The target is an HTH tetR-type domain-containing protein.

Target sequence: MSRNDRKDQIIQAALELFRSKGFAEVSTRDLAEHAGLSRSHVYHYFSDWKGLRREAFVRFADDQLEAVGQPLRGAAPMDALLGFLRDCLPDSSEAGWALWLDAWDEAMHDAELAQAYLRINGQWRDMLAAIIADGVRTGVFRCASPERAARQLFAQTMGYADDLLLRASPEAAQAALQEVMEVAGLLLGFEG

Starting binder sequence: SKAEEYYEQLQAIMAAAANGESAETSKAKLEALLEEVDESGEITELQRKALRFLIKKGILFLSQ

Structure prediction before any mutation:
Amino acid sequence: MSRNDRKDQIIQAALELFRSKGFAEVSTRDLAEHAGLSRSHVYHYFSDWKGLRREAFVRFADDQLEAVGQPLRGAAPMDALLGFLRDCLPDSSEAGWALWLDAWDEAMHDAELAQAYLRINGQWRDMLAAIIADGVRTGVFRCASPERAARQLFAQTMGYADDLLLRASPEAAQAALQEVMEVAGLLLGFEG
Amino acid sequence: SKAEEYYEQLQAIMAAAANGESAETSKAKLEALLEEVDESGEITELQRKALRFLIKKGILFLSQ
Repeated sequence: MSRNDRKDQIIQAALELFRSKGFAEVSTRDLAEHAGLSRSHVYHYFSDWKGLRREAFVRFADDQLEAVGQPLRGAAPMDALLGFLRDCLPDSSEAGWALWLDAWDEAMHDAELAQAYLRINGQWRDMLAAIIADGVRTGVFRCASPERAARQLFAQTMGYADDLLLRASPEAAQAALQEVMEVAGLLLGFEG
Repeated sequence: SKAEEYYEQLQAIMAAAANGESAETSKAKLEALLEEVDESGEITELQRKALRFLIKKGILFLSQ
């Protein structure tokens, strides 16, 4: 097994534990036991615990971005916009949102994680901007700057997502989606 | 629910700040609310993490 394959194994084991217990509750010993390795083997591949957690979070976030993006590639611009915005709005108490919250809290005290967190959020905004730009190119949307519209719409959608974190349900998420789509119509020149 | 009550308290603190209450007073109220949320036995762990996030965002906003 290559060095990269072993690092990937350890990252996946870490993600299983982080999803079930959270960042603060997982120790190096917990990870070594879960992965079937000694602690010295874990540190053979990772220089420190903070670095391992950053790599695990980045892997989780990259996988999530790909999972959201895959069904949207090739979709009509309106369908892609709806799908993107729906995926930004919590509709349940699932573990992925807990991990984003853990990473945000840790980023307040870890500059390298904060930088990764901000970069990943930029990638989400870039995906939205690409959807909008495609809609402008094909005449479905009208706006002067897809990047500016994406920043504005993403910020507004995250405001709704923050509120939903406390009481996520499919019904609440759908109601929020309708309000976000009304604003999208104003920014992008479409109507019901 | 108890999580919704904490959220309403957060909203009230932020509204008072927007209406002229000092940032210092508002931050002290948010820090007290954060402590109460951390000690609460009436909310889920996800609700606690979400409330911690929202309260800390409020503190950061008032620090700028």

All structures and outcomes described here are computed predictions, not measurements, and real binding may differ.

The swap K56F, within the binding region of the binder, is predicted to disfavor binding. In the starting design, which serves as the first baseline, Lys56 on helix 3 lies against target Trp104 and forms a salt bridge with target Asp105. With phenylalanine there, the binder cannot be placed reliably on the target. An aromatic ring might suit the tryptophan, but it apparently cannot make up for the missing charge. Lys56 stays.

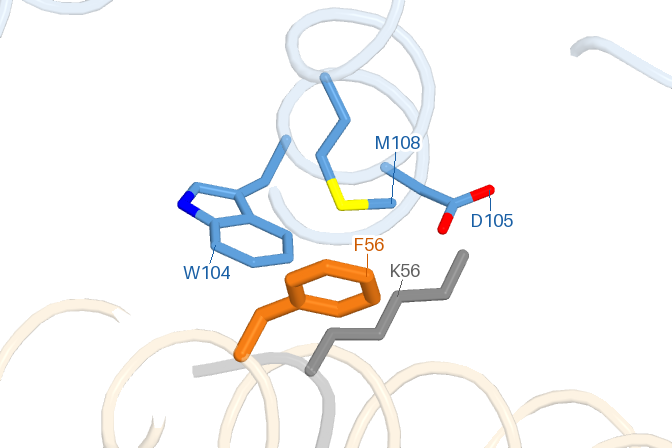
The K56F swap beside target Trp104, Asp105 and Met108, with the old side chain in gray, the new one in orange and target residues in blue. These views use one predicted model apiece and draw its polar contacts as dashes; the description keeps to bonds found in a majority of the models.

Benchmarked against the baseline, the E4D variant ranks about equally for predicted binding. On binder helix 1, both glutamate and the shorter aspartate only graze target Arg167. Elsewhere, target Leu166 gains contact with binder Gln47 and loses it with binder Leu54. The swap is not kept.

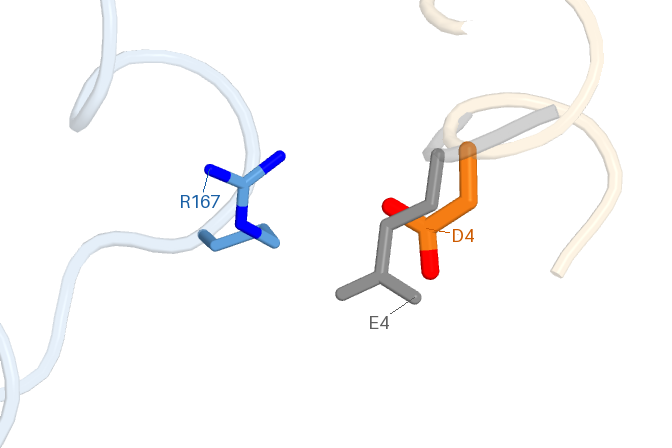
The E4D swap near target Arg167.

For A50D, the predicted change in binding is a large decrease. Binder Ala50, on helix 3, nestles against target Leu165 and Leu166, whereas the variant has no dependable bound arrangement. The likely cause is the cost of stripping water from a carboxylate to bury it against leucines, perhaps compounded by repulsion from target Asp162. The baseline keeps its alanine.

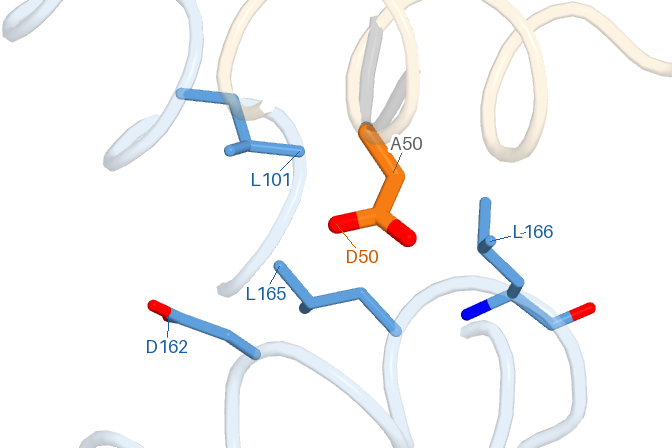
The A50D variant laid onto the baseline's pose, with target Leu101, Asp162, Leu165 and Leu166.

With R52K and K56A together, interaction with the target is expected to be disfavored. In the baseline, Arg52 and Lys56 sit a turn apart on helix 3, and both form salt bridges with target Asp105. The variant's placement is uncertain. Losing the charge at position 56 would fit the K56F result, but the shorter reach of lysine at position 52 may also matter. Neither swap is adopted.

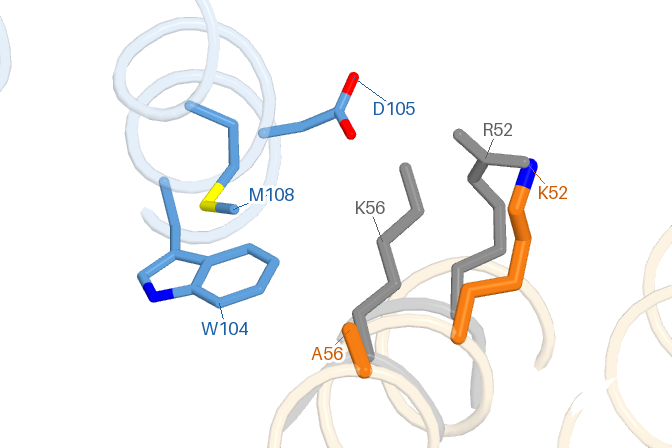
The R52K and K56A swaps with target Trp104, Asp105 and Met108.

Q47F, on binder helix 3, is predicted to have a roughly neutral influence on binding. Gln47 only brushes target Leu166, while phenylalanine packs against it. The added hydrophobic contact brings no clear advantage, so the glutamine remains.

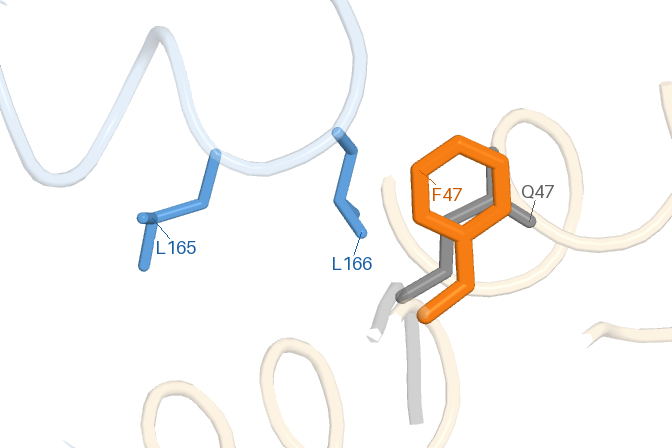
The Q47F swap beside target Leu165 and Leu166.

Compared with the baseline, the Q47V variant ranks about level for predicted binding. Valine, like the glutamine it replaces, makes only glancing contact with target Leu166. Polar, aromatic and branched side chains thus fare alike, suggesting that binder position 47 is tolerant. The baseline is unchanged.

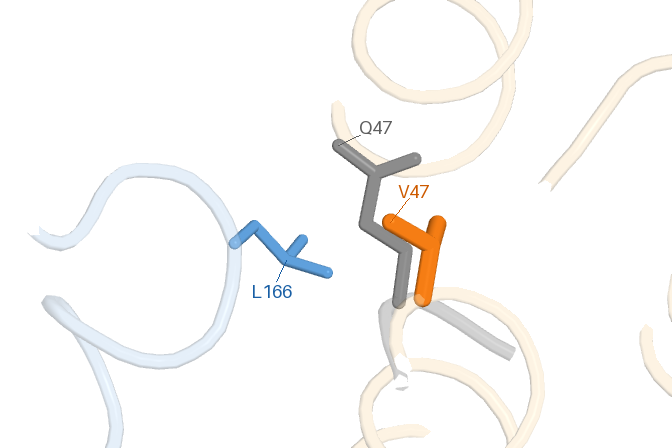
The Q47V swap beside target Leu166.

The computed effect of K49Q is a decrease in binding. Lys49, on binder helix 3, rests against target Leu101 and Asp102 and forms a salt bridge with the latter. No trustworthy complex emerges with glutamine, which can donate hydrogen bonds but carries no charge. The ion pair therefore seems important, and Lys49 is retained.

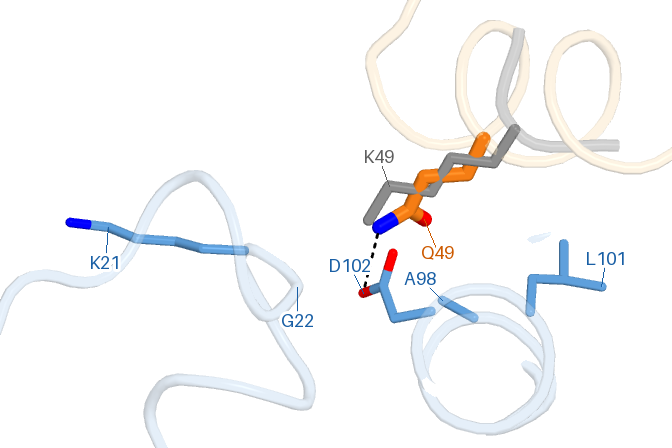
The K49Q swap among target Lys21, Gly22, Ala98, Leu101 and Asp102.

In the K49E variant, interaction with the target is expected to be strongly disfavored. Again the binder's position is poorly defined. Glutamate gives up the salt bridge and would also face target Asp102 with a like charge, which plausibly explains why reversing the charge costs more than removing it. The swap is discarded.

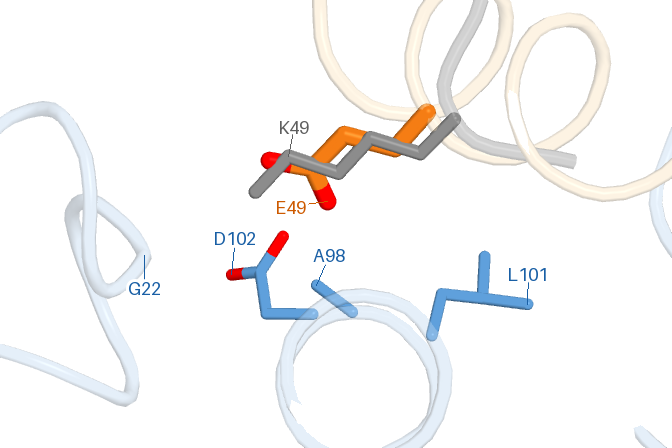
The K49E swap among target Gly22, Ala98, Leu101 and Asp102.

Within the binding region, A50Y is predicted to disfavor binding. Where the binder's alanine fits against target Leu165 and Leu166, tyrosine leaves the docking uncertain. Its large ring is probably too bulky for this space, although it is less damaging than the charged aspartate. It is not carried forward.

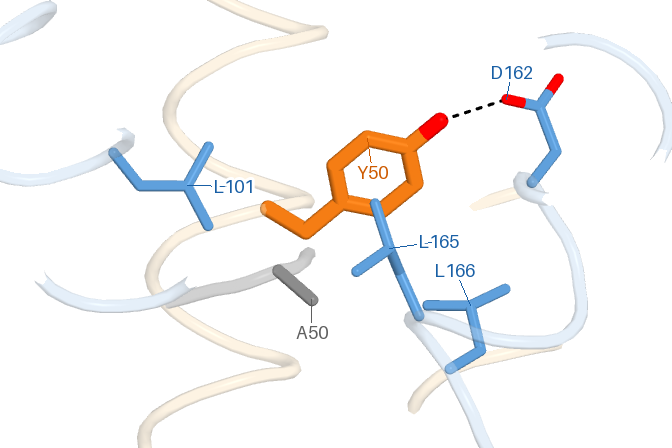
The A50Y swap with target Leu101, Asp162, Leu165 and Leu166.

Set against the baseline, the L46I variant ranks about the same for predicted binding. Leu46, on binder helix 3, contacts target Ser93 and Ala98, and isoleucine keeps only the Ala98 contact. Target Leu166 also trades binder Leu54 for binder Gln47 as a partner. A differently branched hydrophobic side chain appears acceptable, but the swap is not adopted.

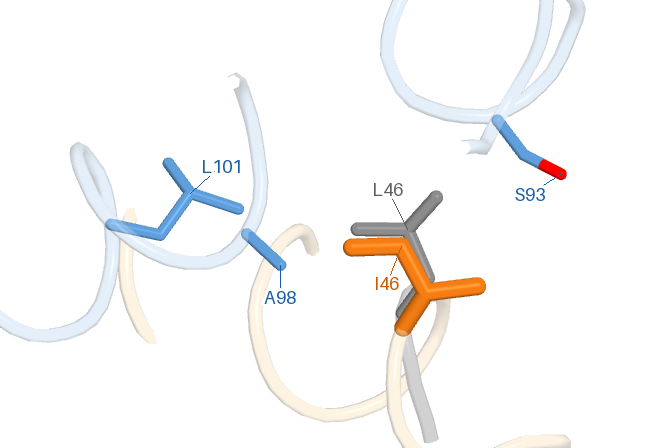
The L46I swap near target Ser93, Ala98 and Leu101.

For F53R, the predicted change in binding is an increase. Phe53, on binder helix 3, lies against target Leu101, Trp104, Asp162 and Leu165. Arginine preserves all but the Leu165 contact and adds a salt bridge to Asp162. It probably suits this mixed surface because its long stem can pack while its charged tip pairs with the acid.

Elsewhere, binder Glu4 gains a salt bridge to target Arg167, binder Leu46 reaches target Trp97 and Leu165, and binder Leu60 loses contact with target Trp104. This variant becomes the baseline.

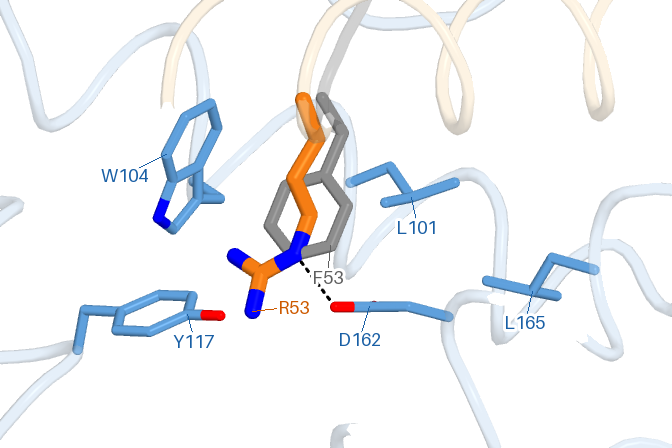
The F53R swap among target Leu101, Trp104, Tyr117, Asp162 and Leu165.

With E45S, interaction with the target is expected to be favored. Glu45, on binder helix 3, has no consistent partner across the interface, whereas serine forms a hydrogen bond to target Glu25. The benefit may come from that bond, from removing a negative charge near an acidic residue, or from both. Although the salt bridge between binder Glu4 and target Arg167 disappears, Ser45 joins Arg53 in the baseline.

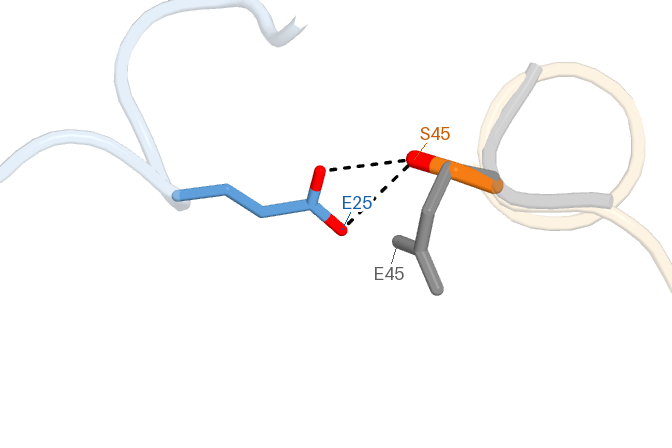
The E45S swap beside target Glu25.

R48K, on binder helix 3, is predicted to have little influence on binding. Neither arginine nor lysine makes a lasting contact with the target here, and the positive charge is conserved, so the interface presumably changes little. Arg48 stays.

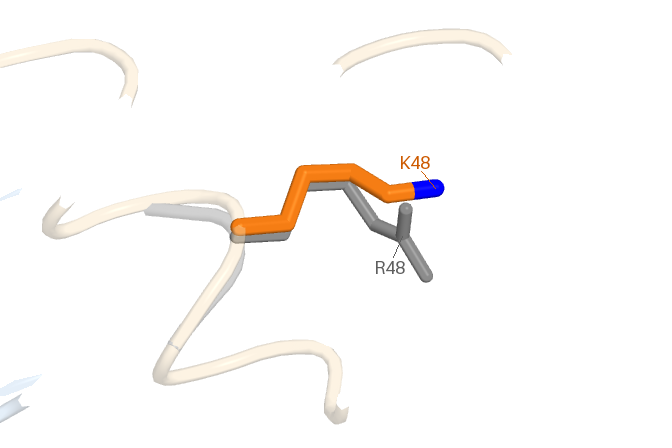
The R48K swap, with no target residue close enough to be drawn.

Benchmarked against the baseline, the variant combining L46F and A50V ranks higher for predicted binding. Binder Phe46 keeps the leucine's contacts with target Ser93, Trp97, Ala98 and Leu165 and extends to Leu101. A turn along the helix, the baseline's Ala50 only skims target Leu101, Asp162, Leu165 and Leu166, while valine settles against Leu165 and Leu166.

Binder Glu4 also regains its salt bridge to target Arg167, and binder Gln47 loses a hydrogen bond to the backbone of target Leu166. Modestly larger nonpolar side chains seem to fill this patch better, but neither swap is tested alone, so the credit cannot be divided. Both enter the baseline.

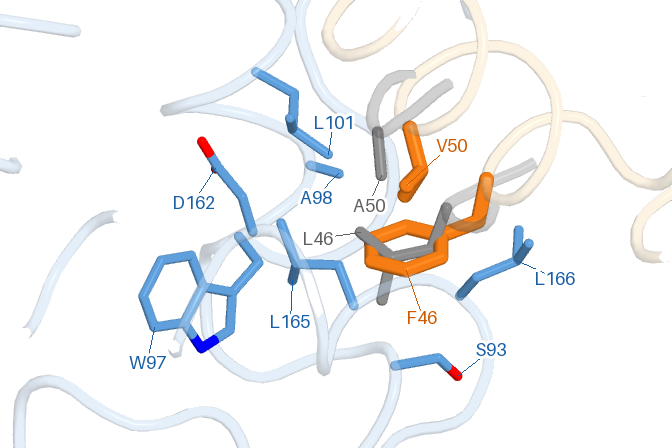
The L46F and A50V swaps with target Ser93, Trp97, Ala98, Leu101, Asp162, Leu165 and Leu166.

For S1D together with E35K, the computed change in binding is essentially none. Binder position 1 lies in a loop and position 35 on helix 2, and neither engages the target consistently before or after. These charge changes probably fall too far from the interface to matter, and neither is kept.

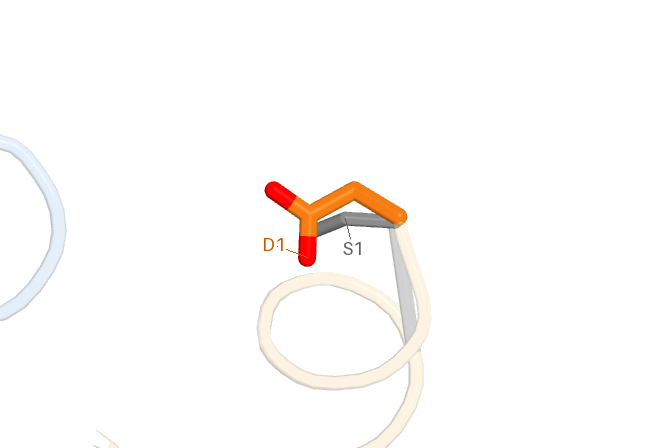
The S1D swap, with no target residue near enough to show.

The best design carries E45S, L46F, A50V and F53R. It ranks far above the starting binder for predicted binding, and its interface is modelled with confidence.

Final binder sequence: SKAEEYYEQLQAIMAAAANGESAETSKAKLEALLEEVDESGEITSFQRKVLRRLIKKGILFLSQ

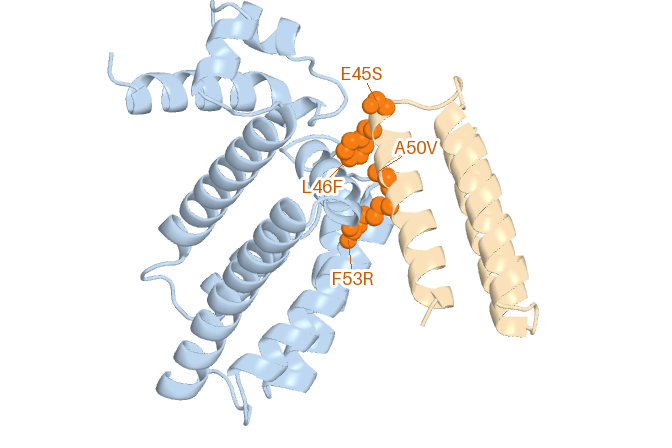
The whole final complex, with the target in pale blue, the binder in pale orange and the side chains that differ from the start as orange spheres.

Against this target, the predictions favor a binder whose helix 3 presents long, positively charged side chains to a group of aspartates. Binder Lys49 pairs with target Asp102, binder Arg52 and Lys56 with target Asp105, and binder Arg53 and Lys57 with target Asp162. Several of these also pack against target Leu101 or Trp104. At binder position 45, a small hydrogen bond donor, serine, suits target Glu25 better than an acid does.

The predictions also favor well-fitted hydrophobic groups on the patch around target Trp97, Ala98, Leu101, Leu165 and Leu166, where binder Phe46 with Val50 is the best combination tried. Binder Tyr7 and Leu51 help cover target Leu166, and binder Leu60 meets target Met108, though no variant tests these positions. The swaps tried at binder positions 1, 4, 35, 47 and 48 make little difference. The changes to avoid, according to the predictions, are loss of the lysine at binder position 49 or 56, a side chain as bulky as tyrosine at 50 and, above all, a negative charge at 49 or 50.